A nanobody against a Solirubrobacterales antibiotic biosynthesis monooxygenase

Target, antibiotic biosynthesis monooxygenase from a Solirubrobacterales bacterium: MTITVCVDMEFKPEEIDDVVAGLAAMLPDTRAFDGCLSVHTVQRADDPAHVRLIERWESRAAQERYAAWRAQSPNGLADAFVTPPAFTYFDELPDV

Starting nanobody, numbered sequentially along the chain: QVQLVESGGGLVQAGGSLRLSCAASGFKLRFWSAHWYRQAPGKEREWVAAIFPFFGDTHYADSVKGRFTISRDNAKNTVYLQMNSLKPEDTAVYYCNVDREEYNRETEEYWGQGTQVTVSS

A model of the two together, with the target as the first chain:
């Protein structure tokens, strides 16, 4: 069952342009990961240091394999976070 | 001033190892993609390896996969290429390259001056 994962991240304001450029370099590998359908990156209009990833995965299992793969490496993005990122999981509602 | 300075090249016998370094100054490497390229005499420059920001995803040309390892140390602002099981066909000038894609689709890119690697039989 297709799921959507929203990842909400708050970054240091002085690093946001560098972070966004780095995400543009990193996220193609996320999009190429088996079972990833899409990654859409958005920025809050009233808080540009807040970035949300809107990720669609073929299944919960596919997203869990991706998360395990990323966990094998140190999270080099973590130093840029002001607060820990928040993950929210959604089941997609067909025909709505 | 942005600079990339490669080092660690030299002469090595086939089967040997070398570690190349690329020291960056004038920007924070942690946010940039880094690459190694090489150019043998009379040949076009060819891509060898890449490492991406944050989680350090790596990619390699088929000709070096399993023998070469790209890495970075963000505290030292330095990219490395560990080259093992070297072959005479690995002989080339090795170049460090960094790039990043701006949101407006423009690519910002810098090159080092190169370091010679020579593998003798």
């Amino acid at each position: 069952m297709t799921i959507t994962v929203c990842v909400d991240m708050e970054f240091k304001p002085e690093e946001i342009d560098d972070v966004v450029a780095g995400l543009a370099a990193m996220l193609p590998d996320t999009r190429a990961f088996d079972g990833c359908l899409s990654v859409h990156t958005v920025q809050r209009a009233d808080d540009p240091a807040h970035v949300r990833l809107i990720e669609r995965w073929e299944s919960r299992a596919a997203q869990e394999r991706y998360a395990a793969w990323r966990a094998q490496s140190p999270n080099g993005l973590a130093d840029a976070f002001v607060t820990p990122p928040a993950f929210t999981y959604f089941d997609e509602l067909p025909d709505v | 001033q942005v600079q990339l300075v490669e080092s660690g090249g030299g002469l090595v016998q086939a089967g040997g190892s070398l570690r190349l370094s690329c020291a960056a100054s004038g920007f924070k490497l942690r946010f940039w993609s880094a690459h190694w390229y090489r150019q043998a005499p009379g040949k076009e420059r060819e891509w060898v390896a890449a490492i991406f920001p944050f989680f350090g995803d790596t990619h390699y040309a088929d000709s070096v996969k399993g023998r070469f390892t790209i890495s970075r140390d963000n505290a030292k602002n330095t990219v490395y290429l560990q080259m093992n099981s070297l072959k005479p066909e690995d002989t080339a000038v090795y170049y460090c390259n960094v790039d990043r894609e701006e949101y407006n689709r423009e690519t910002e890119e810098y090159w080092g001056q190169g370091t010679q690697v020579t593998v003798s039989s």

All structures and effects on binding described here came from computational prediction, and none was measured.

Design 1. The first edits were G56→N in CDR2 and E102→R in CDR3, where neither original residue made steady contact with the target. Together they were predicted to improve binding, and this became the working design. Neither new side chain settled against the target, although binder R30 gained a hydrogen bond to the backbone of target G76. A more positive binder may suit this acidic target, but the contribution of each edit could not be separated.

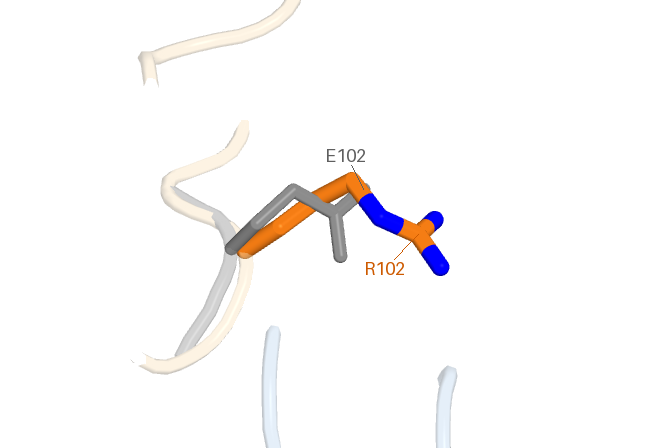
The E102→R site, with the old side chain in gray and the new one in orange; target residues, blue in these close-ups, are too distant to appear here. Each close-up shows one of several predicted models, with close polar atoms joined by dashes; a bond that most other predictions lack is treated as absent in the text.

Design 2. R30→H replaced a CDR1 arginine that formed a salt bridge with target E15 as well as the hydrogen bond to G76. Relative to the working design, it greatly reduced predicted binding. The histidine kept the hydrogen bond and packed against G76, but the salt bridge was gone. Shorter and mostly neutral, it probably could not stand in for arginine opposite a glutamate.

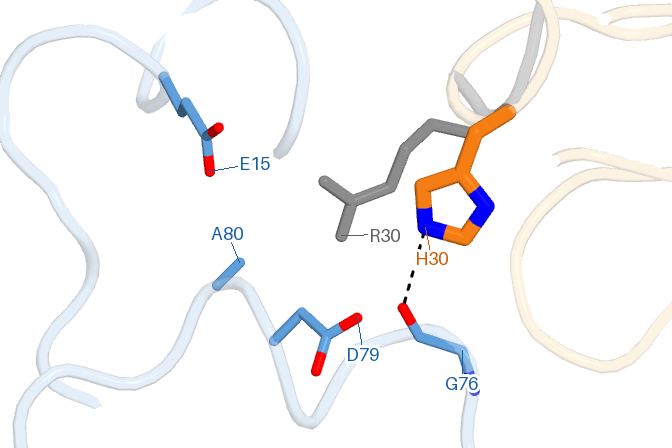
R30→H with target E15, G76, D79 and A80.

Design 3. E101→V changed a CDR3 glutamate that only grazed target A21 and A24. The variant was predicted to bind about as tightly as the working design and was not kept. Valine brushed the same two alanines, so a small hydrophobic side chain apparently found nothing more to pack against.

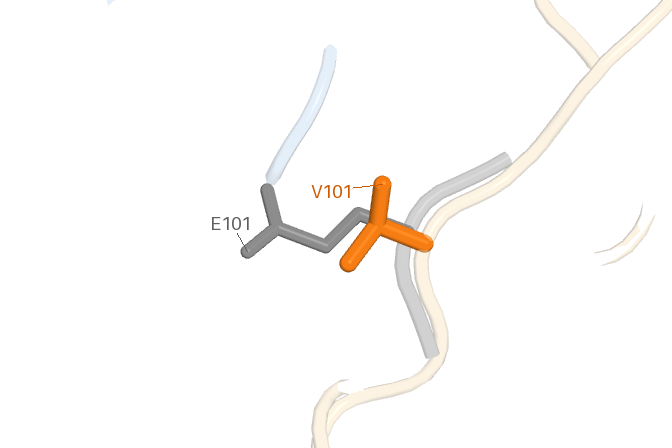
The E101→V site, with no target residue near enough to be drawn.

Design 4. D57→Y removed a CDR2 aspartate that was salt-bridged to target R70 while lying against the like-charged target D29. The edit severely impaired predicted binding, and the nanobody could no longer be placed reliably on the target. Any relief from repulsion was probably outweighed by losing the salt bridge and having to accommodate a large ring.

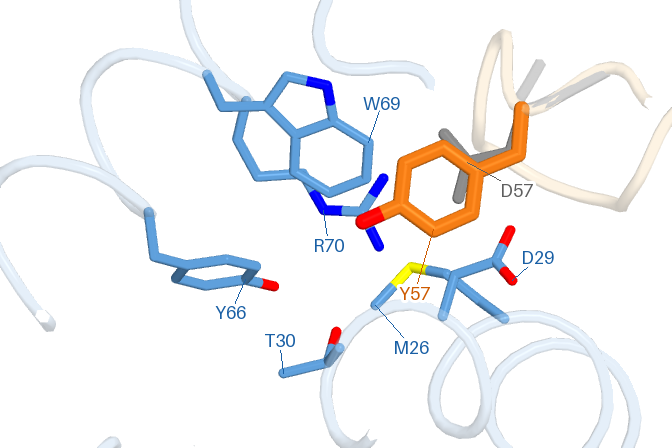
D57→Y overlaid on the earlier pose, with target M26, D29, W69 and R70.

Design 5. F55→L altered a CDR2 phenylalanine that packed against target M26, R70, P74 and N75. Predicted binding fell far below that of the working design, and no dependable binding mode emerged. Hydrophobicity alone seemed insufficient here, perhaps because leucine lacks the broad, flat face that a ring offers to methionine and arginine.

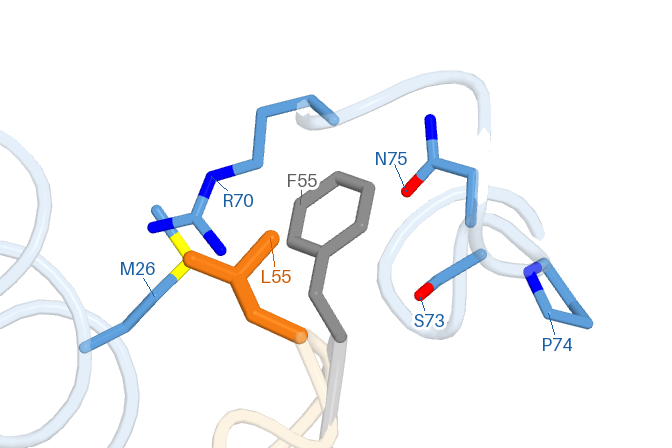
F55→L overlaid on the earlier pose, with target M26, R70, S73, P74 and N75.

Design 6. F31→M changed the CDR1 ring that lay across E15, D18 and V19 on a target helix. This variant was expected to bind much less tightly than the working design. Methionine still reached D18 and V19 but not E15, and binder R30 lost its hydrogen bond to target G76. The rigid ring may both cover the helix and help hold its neighbor in position.

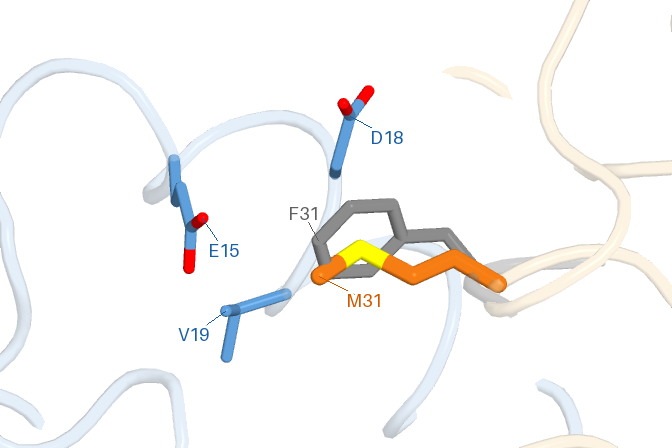
F31→M with target E15, D18 and V19.

Design 7. P53→I and D57→S were made together in CDR2. The proline had rested on target G22 and A25, and the aspartate had paired with target R70 beside D29. The combination sharply impaired predicted binding and left the complex without a well-defined arrangement. Added bulk at 53 or the missing charge at 57 could have been responsible, and this design alone could not distinguish them.

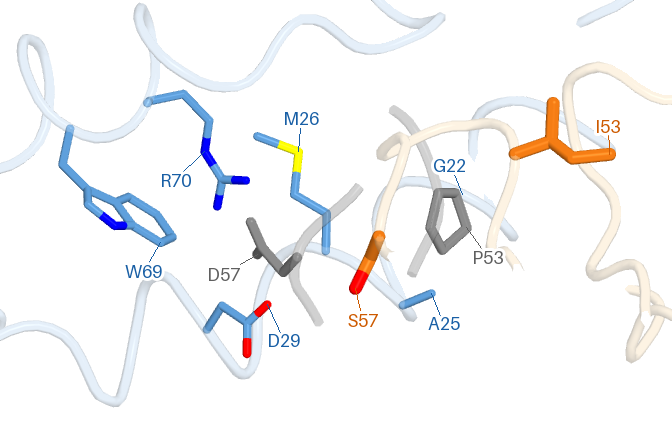
P53→I and D57→S with target G22, A25, M26, D29, W69 and R70.

Design 8. F55→W enlarged the ring that contacted target M26, R70, P74 and N75, while Y103→E replaced a CDR3 tyrosine that packed on target V20. The pair did essentially nothing to predicted binding and was not carried forward. Tryptophan kept M26, R70 and N75, and exchanged P74 for S73 and L77. The new glutamate lost the V20 contact and sat near the like-charged target D17. Position 55 therefore seemed to accept a larger aromatic, though a gain from one edit could have masked a loss from the other.

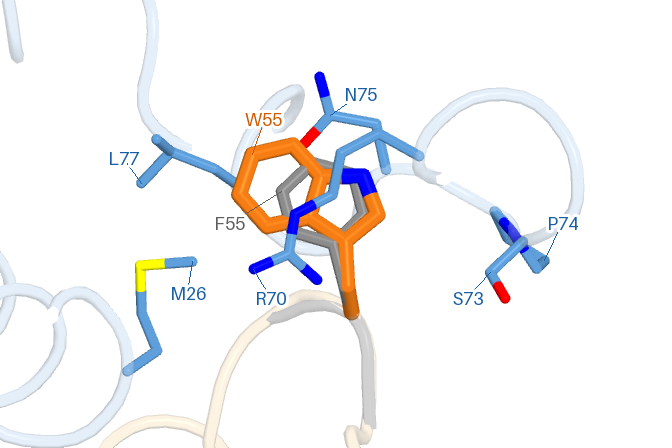
F55→W with target M26, R70, S73, P74, N75 and L77.

Design 9. F31→N removed the ring over target E15, D18 and V19, and R100→M removed a CDR3 arginine that formed a salt bridge with D18 and touched target A21. The variant was predicted to bind far more weakly than the working design, with no trustworthy placement on the target. Both of these partners of D18 had changed at once. Given design 6, losing the ring may have been enough, so the value of R100 remained uncertain.

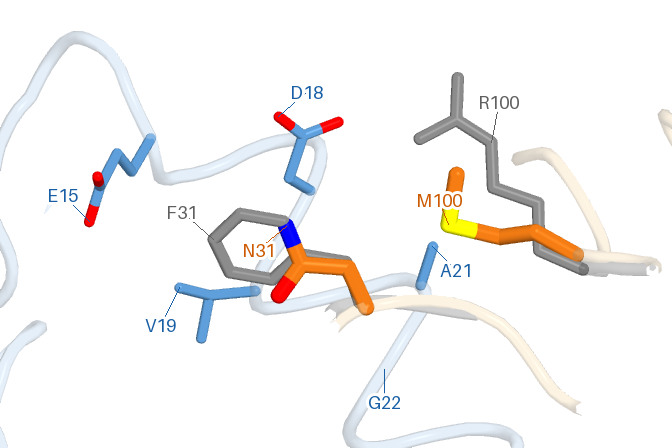
F31→N and R100→M overlaid on the earlier pose, with target E15, D18, V19, A21 and G22.

Design 10. P53→I was next made alone, at the proline facing target G22 and A25. It badly impaired predicted binding, and the nanobody's position became uncertain. This edit was thus sufficient for a loss like that in design 7, whatever D57→S had done. Glycine and alanine let a partner come very close to a helix, and a branched side chain probably did not fit that close approach.

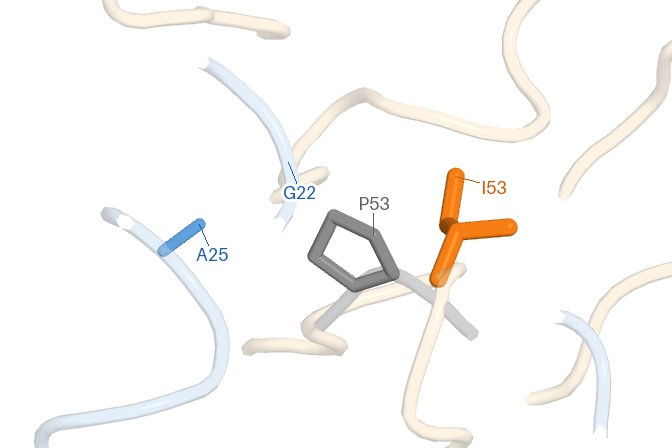
P53→I overlaid on the earlier pose, with target G22 and A25.

Design 11. P53→F put an aromatic ring at the same spot over target G22 and A25. It greatly reduced predicted binding relative to the working design, again without a convincing complex. Both replacements were larger than proline and both removed its backbone constraint, so crowding, a change in the shape of CDR2, or both could explain the losses.

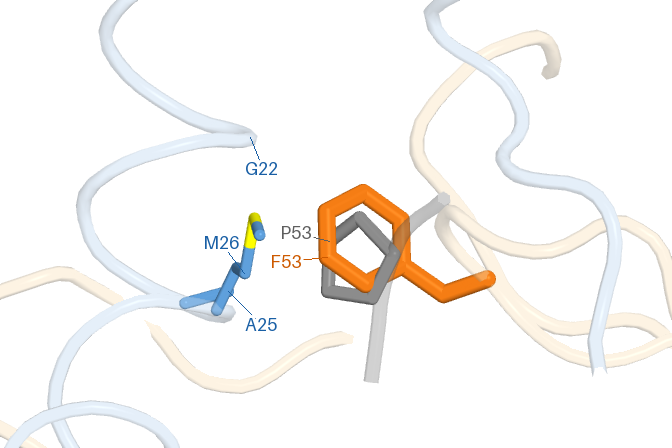
P53→F with target G22, A25 and M26.

Design 12. F55→S placed a small polar residue where the ring had met target M26, R70, P74 and N75. The variant was expected to bind much less tightly than the working design and could not be docked with any certainty. Serine presumably left that patch uncovered. Alongside leucine and tryptophan, it pointed to a need for a large aromatic surface.

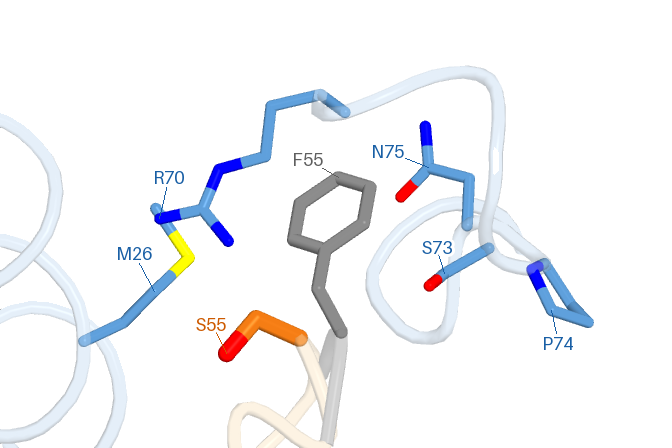
F55→S overlaid on the earlier pose, with target M26, R70, S73, P74 and N75.

Design 13. F31→H exchanged the phenyl ring on target E15, D18 and V19 for an imidazole. The edit severely impaired predicted binding and gave no reliable model of the interface. A ring as such was apparently not enough. Histidine is smaller and more polar than phenylalanine and may have been a poor partner for V19.

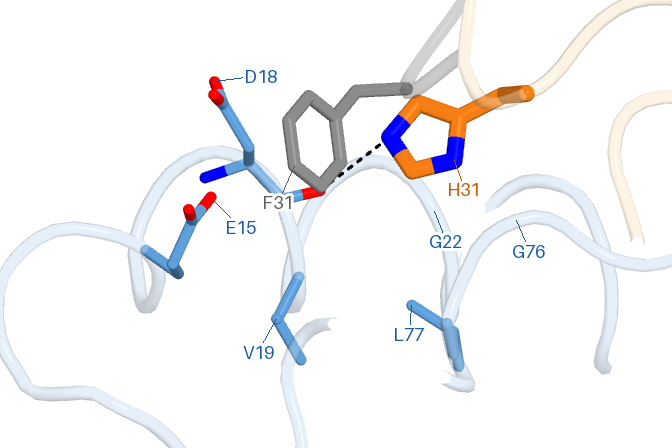
F31→H with target E15, D18, V19, G22, G76 and L77.

Design 14. F52→M changed a CDR2 phenylalanine that packed against target A25. It improved predicted binding, and the variant became the working design. Methionine itself only skimmed target A25 and D29, but binder F55 and N56 both gained contact with target S73. The benefit may have been indirect, with a slimmer, more flexible side chain letting CDR2 settle against the target loop.

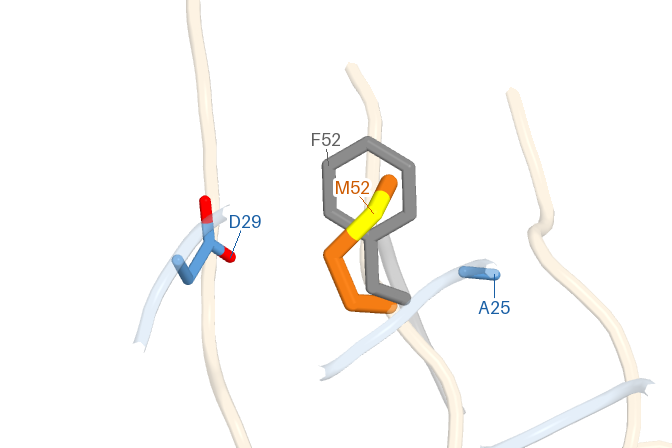
F52→M with target A25 and D29.

Design 15. E101→K reversed the charge of the CDR3 glutamate, which by then made only glancing contact with target A21. The variant was predicted to bind more tightly than the working design and took its place. The contacts did not explain this, since lysine also just brushed A21, and binder F55 and N56 no longer packed on target S73. Because valine had made no difference here in design 3, the added positive charge may have mattered, through longer-range attraction to acidic target residues such as D17 and D18.

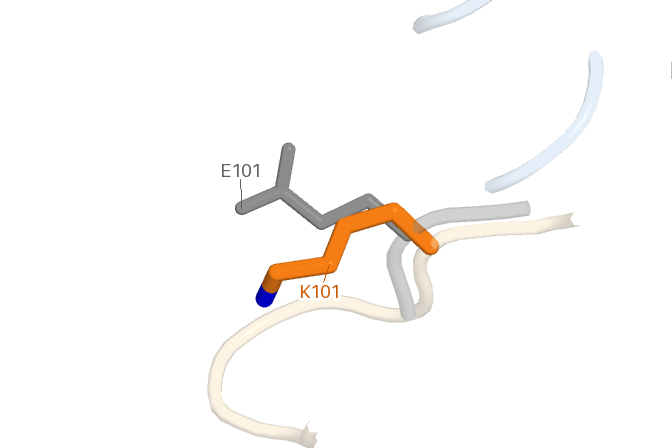
The E101→K site, with no target residue near enough to be drawn.

Design 16. D57→V replaced the aspartate that paired with target R70 and lay against target D29 and W69. It impaired predicted binding and was not kept. Valine still packed on D29 and W69 but could not form the salt bridge. As with tyrosine, the attraction to R70 seemed to be worth more than relief from the nearby negative charge.

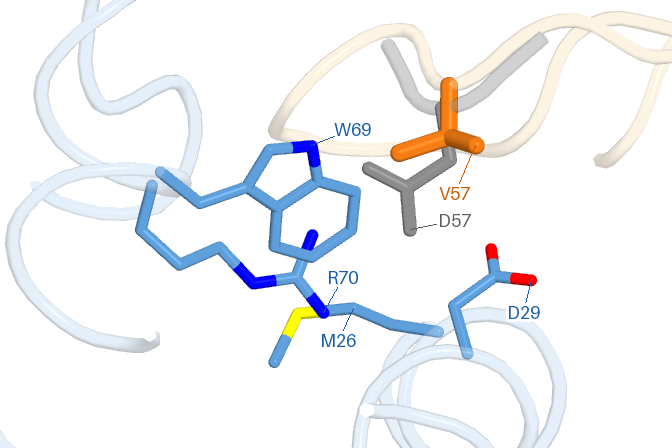
D57→V with target M26, D29, W69 and R70.

The best design overall was design 15, which carried F52→M, G56→N, E101→K and E102→R and was predicted to bind far better than the starting nanobody.

Final sequence: QVQLVESGGGLVQAGGSLRLSCAASGFKLRFWSAHWYRQAPGKEREWVAAIMPFFNDTHYADSVKGRFTISRDNAKNTVYLQMNSLKPEDTAVYYCNVDRKRYNRETEEYWGQGTQVTVSS

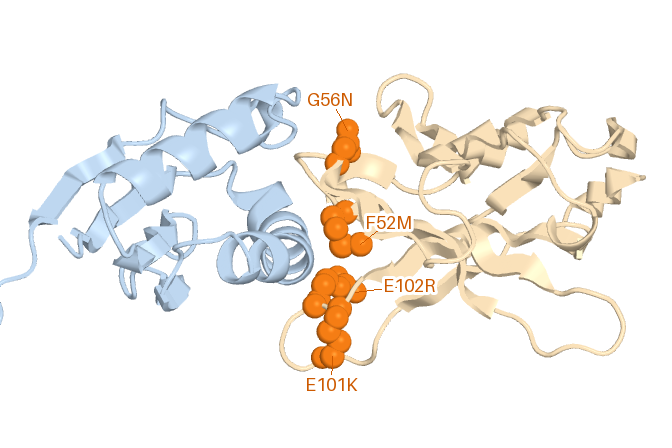
The final complex, with the target in pale blue, the binder in pale orange and the side chains that differ from the start as orange spheres.

On this target, the predictions favored a binder with a tightly fitted hydrophobic core over the helical stretch from E15 to D29 and the loop from S73 to L77. Binder position 31 needed phenylalanine over target E15, D18 and V19, position 53 a compact proline against G22 and A25, and position 55 a large aromatic against M26 and R70. Binder F54 was never varied, but it looked central, packing on target V19, G22, L23, M26, G76 and L77 and forming a backbone hydrogen bond with G76.

Around that core, the predictions favored complementary charge, especially binder R30 opposite target E15 and binder D57 opposite target R70. The final model also paired binder K28 with target E15 and binder R100 with target D18, and hydrogen-bonded binder H59 to target D29, though none of these was tested alone. The predicted gains came at the margins, from methionine at 52, lysine at 101 and the combination of N56 and R102. The changes to avoid were bulk at 53, smaller or more polar side chains at 31 and 55, and loss of the charge at 30 or 57.